Researcher: The target is phosphonate metabolism protein/1,5-bisphosphokinase (PRPP-forming) PhnN from Gammaproteobacteria, possibly a single domain of it.

Target sequence: MKPTLFYLCAPSGAGKNALLSALQTIQTAPYIAIRTITRPADATEASEPVTEPEFQRLKTLGVFAMDWVAHGLSYGIRSTELEKADQIIINGSRAYWPIAKQQWPELALVTITVSEAILKSRLIARARESEFEIAARLKRNRQLANDLRLETPFCSITNDGTPQEMAAALMEAIACTSN

Starting nanobody, numbered sequentially along its chain: EVQLVESGGGLVQAGDSLRLSCTASGRSISRSYNAWFRQAPGKEREFVSVIILRIGFTDYADSVRGRFSISADSAKNTVYLQMNSLKPEDTAVYYCAVRESGEGVSYSKAEKYAHWGQGTQVTVSS

Co-folded model of the target and the binder:
């Protein structure tokens, strides 16, 4: 039986990392594939940090099922990560999605959306940014939403609640359509 | 039409346990978010616990986490709330509620729930 592959992408600030962290507290959640990345490990994501030369060596050896570049960094998903469970979540990028879908037609696209009102409320509650910085983040969020045209996703998660609520909603979408 | 019938409320002493039941008709609990809310005199209804059977998921309000346990019996179409180590501040009318999936992500907001029981009084004396 081939694993079901879920490709997760979202606008910056839409809560993708929080959703992934919440999913790890659910025993039946899909396995989150570890990314090989040319930056130091991030506390919010388990990853395999490598140098750029080591990344290129691994790529030449054919070890990645998927690889892309974003913001000057190289990202890869080892083929062995896709064999770790019956269901796999891939933490992907919006820009790579058209290529990934072409290579893996069975990928199920999962997106996260968030209302501007909720995003603004979260930024204000943190009290770490000026009114100007908050306005700039909201403008960027609108631009990302307008620039991104995705085909009809398998699932779109509205980020209008807690990370646990988002994780439960994703799990339910998967359960409704798994067979 | 969905109907929810609560039972199991009563008067108990602090430290005691109590088990509430909510039997649903007109809808399978397996296809719903099933929640408990409570309302103390003069306060808003507040989230207590949720169970989503299809994915084996439960959650609790911080004020009850570790003391209360939600469970279900699909054959009886019944949801339970086991309340242990009860405190006077747990005194409230307890309501079970049901919502459909797909109406946003929040399961902790009472306004998302379309179907409610009549409520059962729980009183915890010191």
């Amino acid at each position: 039986m081939k694993p079901t592959l879920f490709y997760l992408c979202a606008p910056s600030g839409a809560g993708k990392n929080a959703l992934l962290s919440a999913l790890q507290t659910i025993q039946t959640a899909p396995y989150i594939a570890i990314r090989t990345i040319t930056r130091p490990a991030d506390a919010t994501e388990a990853s395999e940090p490598v140098t750029e030369p080591e990344f290129q060596r691994l790529k030449t050896l054919g070890v990645f099922a998927m690889d892309w570049v974003a913001h000057g960094l190289s990202y890869g998903i080892r083929s062995t990560e896709l064999e770790k469970a019956d269901q796999i979540i891939i933490n992907g990028s919006r820009a790579y999605w058209p290529i990934a879908k072409q290579q893996w037609p069975e990928l199920a696209l999962v997106t996260i959306t968030v209302s501007e009102a909720i995003l603004k409320s979260r930024l204000i509650a943190r009290a770490r940014e000026s009114e100007f910085e908050i306005a700039a983040r909201l403008k960027r969020n609108r631009q990302l939403a307008n620039d991104l045209r995705l085909e009809t996703p398998f699932c779109s998660i509205t980020n209008d609640g807690t990370p646990q609520e988002m994780a439960a909603a994703l799990m339910e979408a998967i359960a409704c359509t798994s067979n | 039409e969905v109907q929810l019938v609560e039972s199991g409320g009563g008067l108990v002493q602090a430290g005691d346990s109590l088990r509430l039941s909510c039997t649903a008709s007109g809808r399978s609990i397996s296809r719903s978010y099933n929640a408990w809310f409570r309302q103390a005199p003069g306060k808003e209804r507040e989230f207590v616990s949720v169970i989503i059977l299809r994915i084996g998921f439960t959650d609790y309000a911080d004020s009850v986490r570790g003391r209360f346990s939600i469970s279900a019996d699909s054959a009886k179409n019944t949801v339970y709330l086991q309340m242990n180590s009860l405190k006077p501040e747990d005194t409230a009318v307890y309501y079970c509620a049901v919502r459909e999936s797909g109406e946003g992500v929040s399961y902790s907001k009472a306004e998302k729930y379309a179907h409610w029981g009549q409520g059962t009084q729980v009183t915890v004396s010191s």

Modeller: All structures and binding effects here are predictions rather than measurements, so they may be mistaken.

Researcher: What does the mutation Y33N do in the binder's CDR1?

Modeller: Predicted affinity increases, and this design becomes the running best. The tyrosine lay against the target's helical residue E172 and hydrogen-bonded to it. Asparagine keeps the bond without the ring. Elsewhere in the binder, I52 now rests against E172, the backbone of G102 bonds to it, and G104 forms a backbone-to-backbone hydrogen bond with the target's T158. The smaller side chain may let the neighbouring loops settle closer.

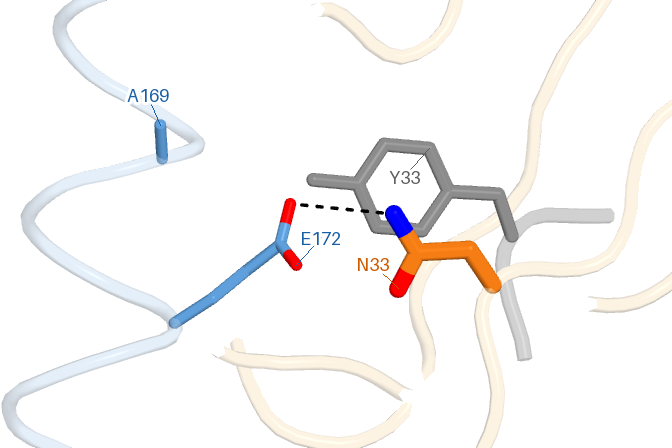
Y33N beside target A169 and E172, with the old side chain gray, the new one orange and target residues blue. Only one of the repeated predictions is pictured each time, with dashes for its possible hydrogen bonds; only those that persist from model to model count as bonds in the text.

Researcher: With N33 in place, what about S108T in CDR3?

Modeller: That is expected to be a weaker binder, so serine stays. Threonine preserves serine's backbone and side-chain hydrogen bonds to target E165 and adds some packing. However, the binder's G104 loses its bond to target T158, and its S106 loses a bond to target D160 and its packing on E165. The added methyl group may nudge CDR3 out of position, a cost that new contacts with target Q164 apparently don't repay.

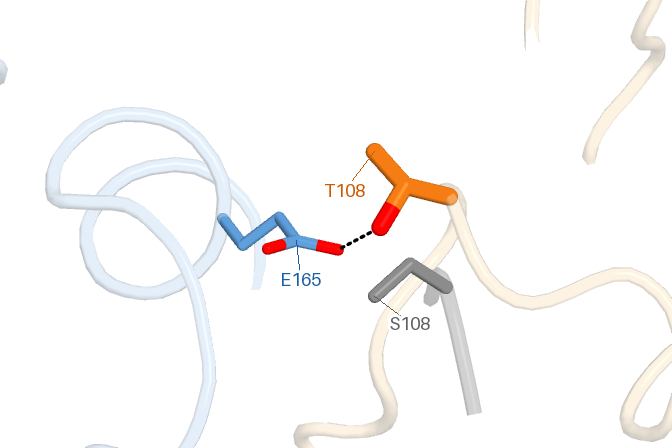
S108T next to target E165.

Researcher: And E103S, in the same loop?

Modeller: Predicted affinity is essentially unchanged. Neither glutamate nor serine makes a lasting contact with the target, which probably explains why removing the charge matters so little. The running best keeps E103.

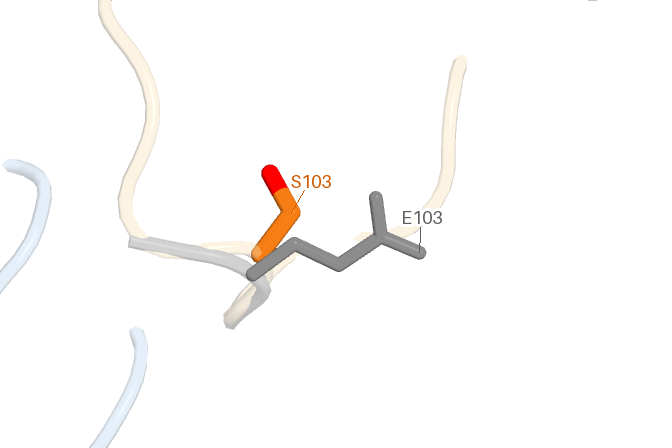
E103S, with no target residue close enough to be drawn.

Researcher: How does S101G fare in CDR3?

Modeller: It is expected to bind about as well as the running best, and isn't carried forward. Serine sits against target E172, whereas glycine only grazes E172 and C176. The binder's F57 also picks up contact with target Q164. Either the serine contributes little or these small changes cancel.

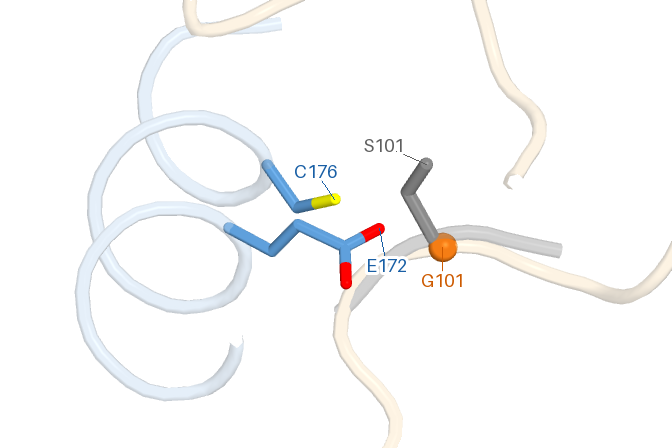
S101G near target E172 and C176.

Researcher: What happens when Y107F removes a hydroxyl from CDR3?

Modeller: Predicted affinity decreases, so tyrosine remains. Both rings lie against E165 and A168 on the target helix, and the phenylalanine variant even gains a backbone hydrogen bond to E165. The contacts don't explain the decline. The hydroxyl may suit these polar surroundings, but that is a guess.

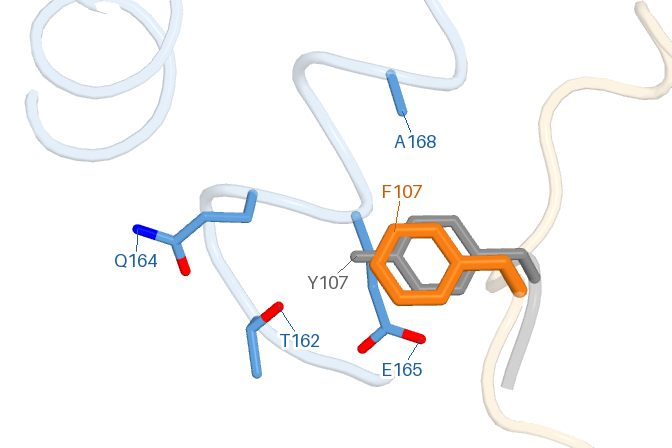
Y107F with target T162, Q164, E165 and A168.

Researcher: What does valine do at binder position 108, as S108V?

Modeller: The variant is expected to be a much weaker binder and is set aside. Valine touches target E165 but loses serine's hydrogen bonds to it, including the one from the backbone. The binder's G104 and S106 also give up the same contacts as with threonine. Valine and threonine have similar branched shapes, but only threonine has a hydroxyl. Together they suggest that branching disturbs the loop, and that leaving the glutamate without a donor here costs still more.

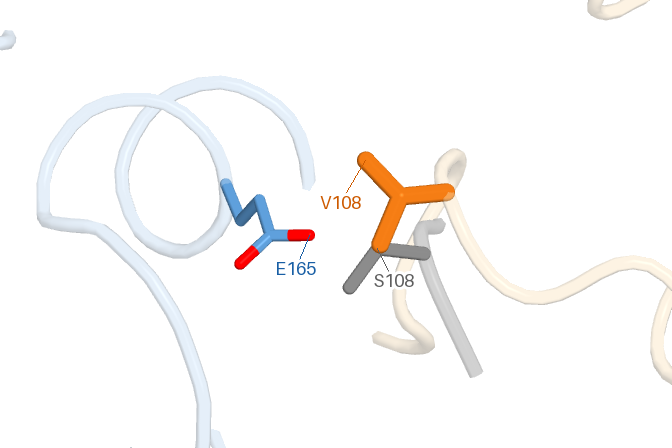
S108V beside target E165.

Researcher: Suppose the binder's CDR3 takes Y107E.

Modeller: Predicted affinity decreases sharply, and the mutation is dropped. Tyrosine covered target E165 and A168, but with glutamate the binder has no reliable placement, so I can't describe new contacts. Losing the ring while bringing a negative charge toward E165 is a plausible cause.

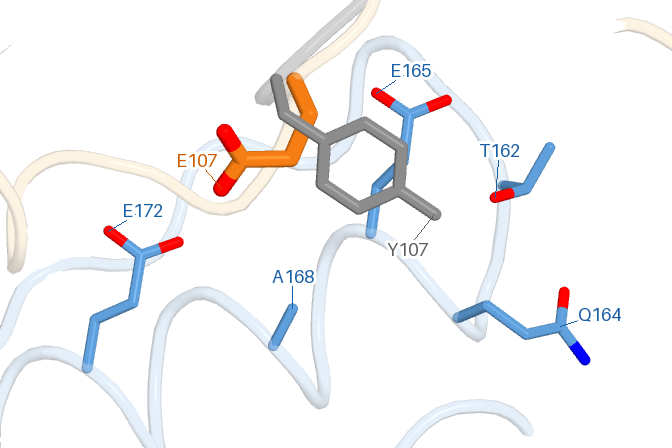
Y107E laid onto the earlier design's pose, with target T162, Q164, E165, A168 and E172.

Researcher: What comes of G104A, which adds a methyl group to CDR3?

Modeller: There is no appreciable change in predicted affinity, and glycine is retained. Its backbone bond to T158, on a target strand, gives way to faint alanine contacts with target C155 through T158 and A169. The binder's S106 also loses a hydrogen bond to target E165, while its Y107 reaches target Q164. The bond to T158 therefore seems dispensable by itself, and its loss is unlikely to be the whole story for the mutations at 108.

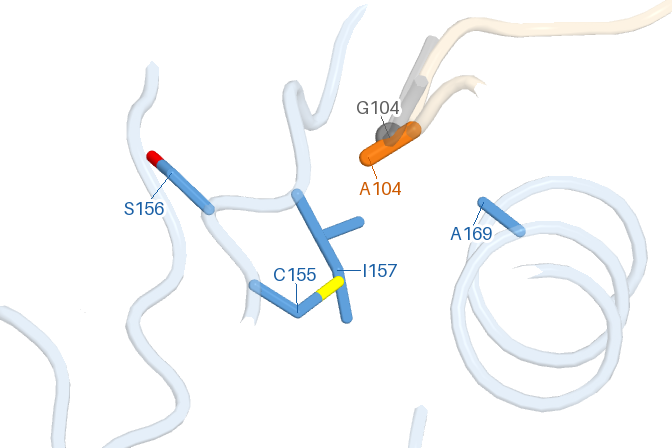
G104A near target C155, S156, I157 and A169.

Researcher: And if K109R exchanges one positive residue for another in CDR3?

Modeller: Predicted affinity holds steady, so K109 stays. Lysine leans on D160, in a target loop, and hydrogen-bonds to its backbone. Arginine instead forms a salt bridge with the aspartate's side chain. Either long, positive residue appears to suit this acidic spot, and the salt bridge brings no evident advantage.

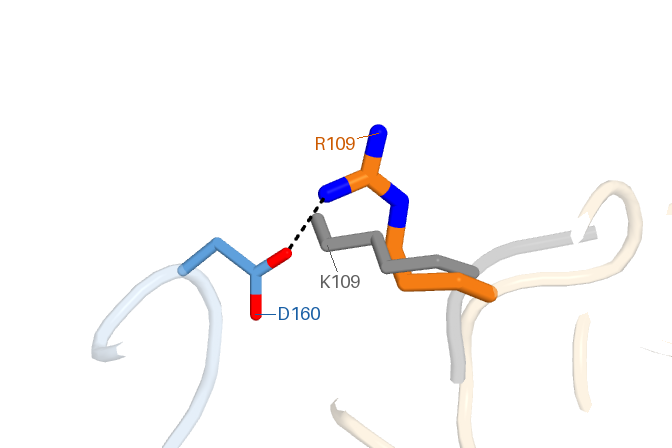
K109R beside target D160.

Researcher: What does R99N do at the start of CDR3?

Modeller: It is expected to be a weaker binder, and the running best keeps arginine. R99 forms a salt bridge with target E172, while the shorter, neutral asparagine has no persistent target contact. The losses spread through the binder: N33 no longer bonds to E172, G104 releases target T158, and S106 stops packing against target E165. Although the binder's F57 and Y107 gain contact with target Q164, arginine seems to help both by pairing charges and by holding the surrounding contacts in place.

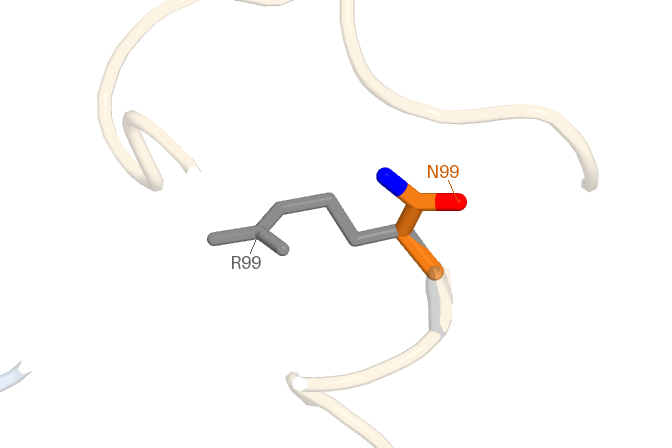
R99N, with the old binder laid onto the new pose and no target residue close enough to be drawn.

Researcher: Over in CDR2, how does F57K turn out?

Modeller: A large decrease in predicted affinity rules out keeping it. Phenylalanine rests on target A168, whereas lysine finds no stable partner and the binder shifts on the target. Alanine offers a small nonpolar surface that a ring can cover well. A flexible, charged chain is probably a poor substitute, even on a helix with several glutamates.

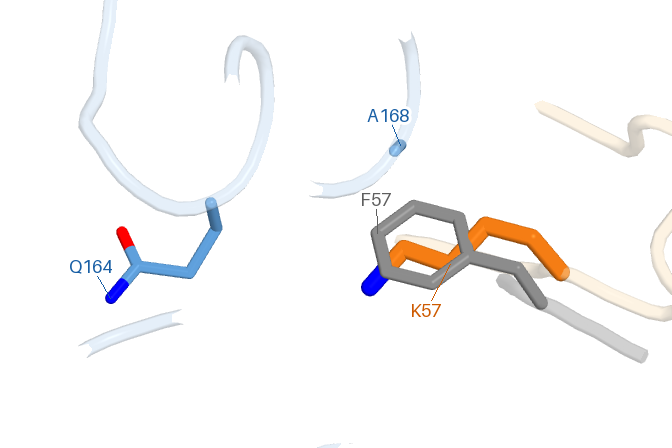
F57K with target Q164 and A168.

Researcher: What if V105G strips a side chain from CDR3?

Modeller: Predicted affinity stays about level, and valine remains in the running best. It only brushes target T158 and A169, so glycine has little to lose by making no regular contact. Within the binder, G104 and S106 lose hydrogen bonds to target T158 and E165 respectively, and F57 gains contact with target Q164. The loop seems to tolerate this rearrangement.

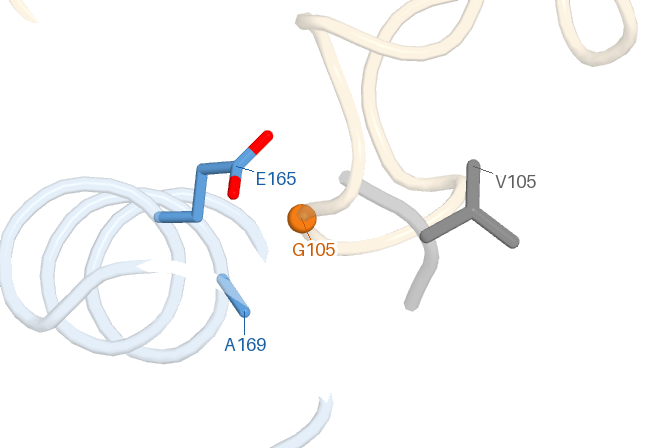
V105G near target E165 and A169, with the old binder laid onto the new pose.

Researcher: What is the effect of R54L in CDR2?

Modeller: This design is expected to be a stronger binder, and it takes over as the running best. In the starting design R54 formed a salt bridge with target E172, but with N33 present it instead bonds to the backbone of target A175 and lies against A175 and C176. Leucine keeps that packing without the hydrogen bond. The binder's F57 gains contact with target Q164, and its S106 loses a bond to target E165. My inference is that this nonpolar end of the helix favors a compact hydrophobic group over a charge that has no salt-bridge partner.

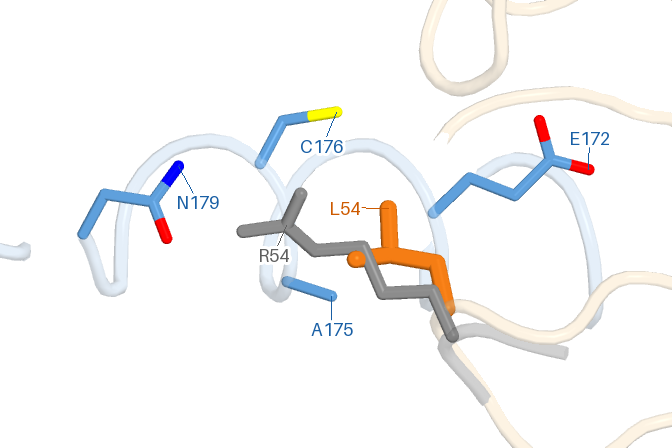
R54L with target E172, A175, C176 and N179.

Researcher: Now that the binder carries N33 and L54, what does Y107E do?

Modeller: Here too, predicted affinity decreases greatly, and tyrosine is kept. In this background Y107 lies against target E165 and A168, and its backbone bonds to E165. With glutamate, no dependable binding arrangement emerges. Seeing this in both backgrounds supports the idea that the position needs a ring, tolerates negative charge poorly, or both.

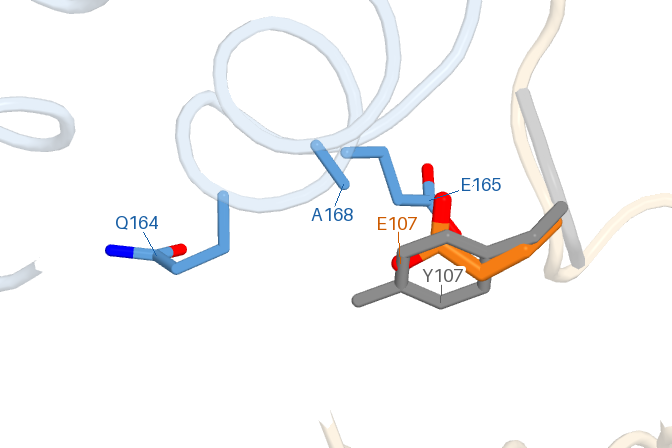
Y107E with target Q164, E165 and A168.

Researcher: How about I55L in CDR2?

Modeller: It is expected to bind comparably, so the running best keeps isoleucine. I55 touches target A168, M171 and E172, and leucine retains M171 and E172 while losing A168. Hydrophobic bulk of this size seems to serve with either branching pattern.

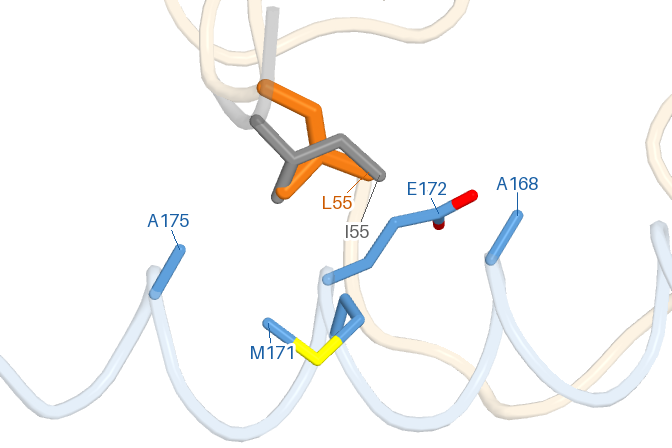
I55L among target A168, M171, E172 and A175.

Researcher: And R31F in CDR1?

Modeller: Predicted affinity is much the same, and the mutation isn't adopted. Arginine only skims target C176 and N179, and phenylalanine skims N179 alone. At this fringe of the interface, the ring apparently finds too little surface to matter.

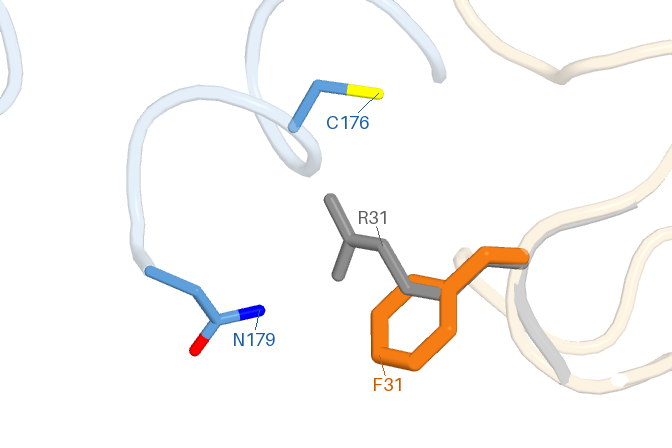
R31F near target C176 and N179.

Researcher: Which design is best overall?

Modeller: The one carrying Y33N and R54L. It is expected to be a much stronger binder than the starting nanobody, and its interface is predicted with confidence.

Final sequence: EVQLVESGGGLVQAGDSLRLSCTASGRSISRSNNAWFRQAPGKEREFVSVIILLIGFTDYADSVRGRFSISADSAKNTVYLQMNSLKPEDTAVYYCAVRESGEGVSYSKAEKYAHWGQGTQVTVSS

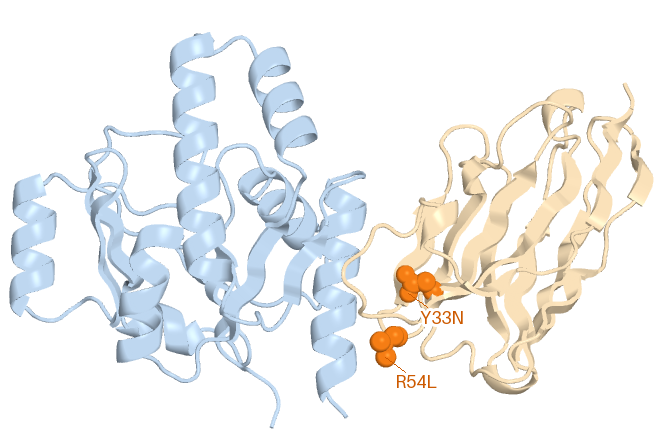
The whole final complex, with the target pale blue, the binder pale orange and the side chains that differ from the start as orange spheres.

Researcher: So what does this target want from a binder?

Modeller: The predictions favor a binder that follows the target helix from Q164 to C176, offering hydrogen-bond donors to its glutamates and nonpolar side chains to the surface between and beyond them. For target E165, that means a small, unbranched serine at binder position 108 and a tyrosine at 107. For target E172, it means a compact amide at 33. Arginine at 99 also did better than asparagine, although its salt bridge isn't evident in the final model.

The nonpolar contacts come from the binder's F57 over target A168, isoleucine or leucine at 55 against target M171, and L54 on target A175 and C176. Beside the helix, target D160 accepts a hydrogen bond from binder S106 and takes either lysine or arginine at 109. Binder positions 31, 101, 103, 104 and 105 tolerated the mutations tried without benefiting.

The predictions argue against branching at 108, especially without a hydroxyl, and against replacing the ring at 57 or 107 with a charged chain. They also favor matching each side chain to its patch of the target over simply adding hydrogen bonds or salt bridges.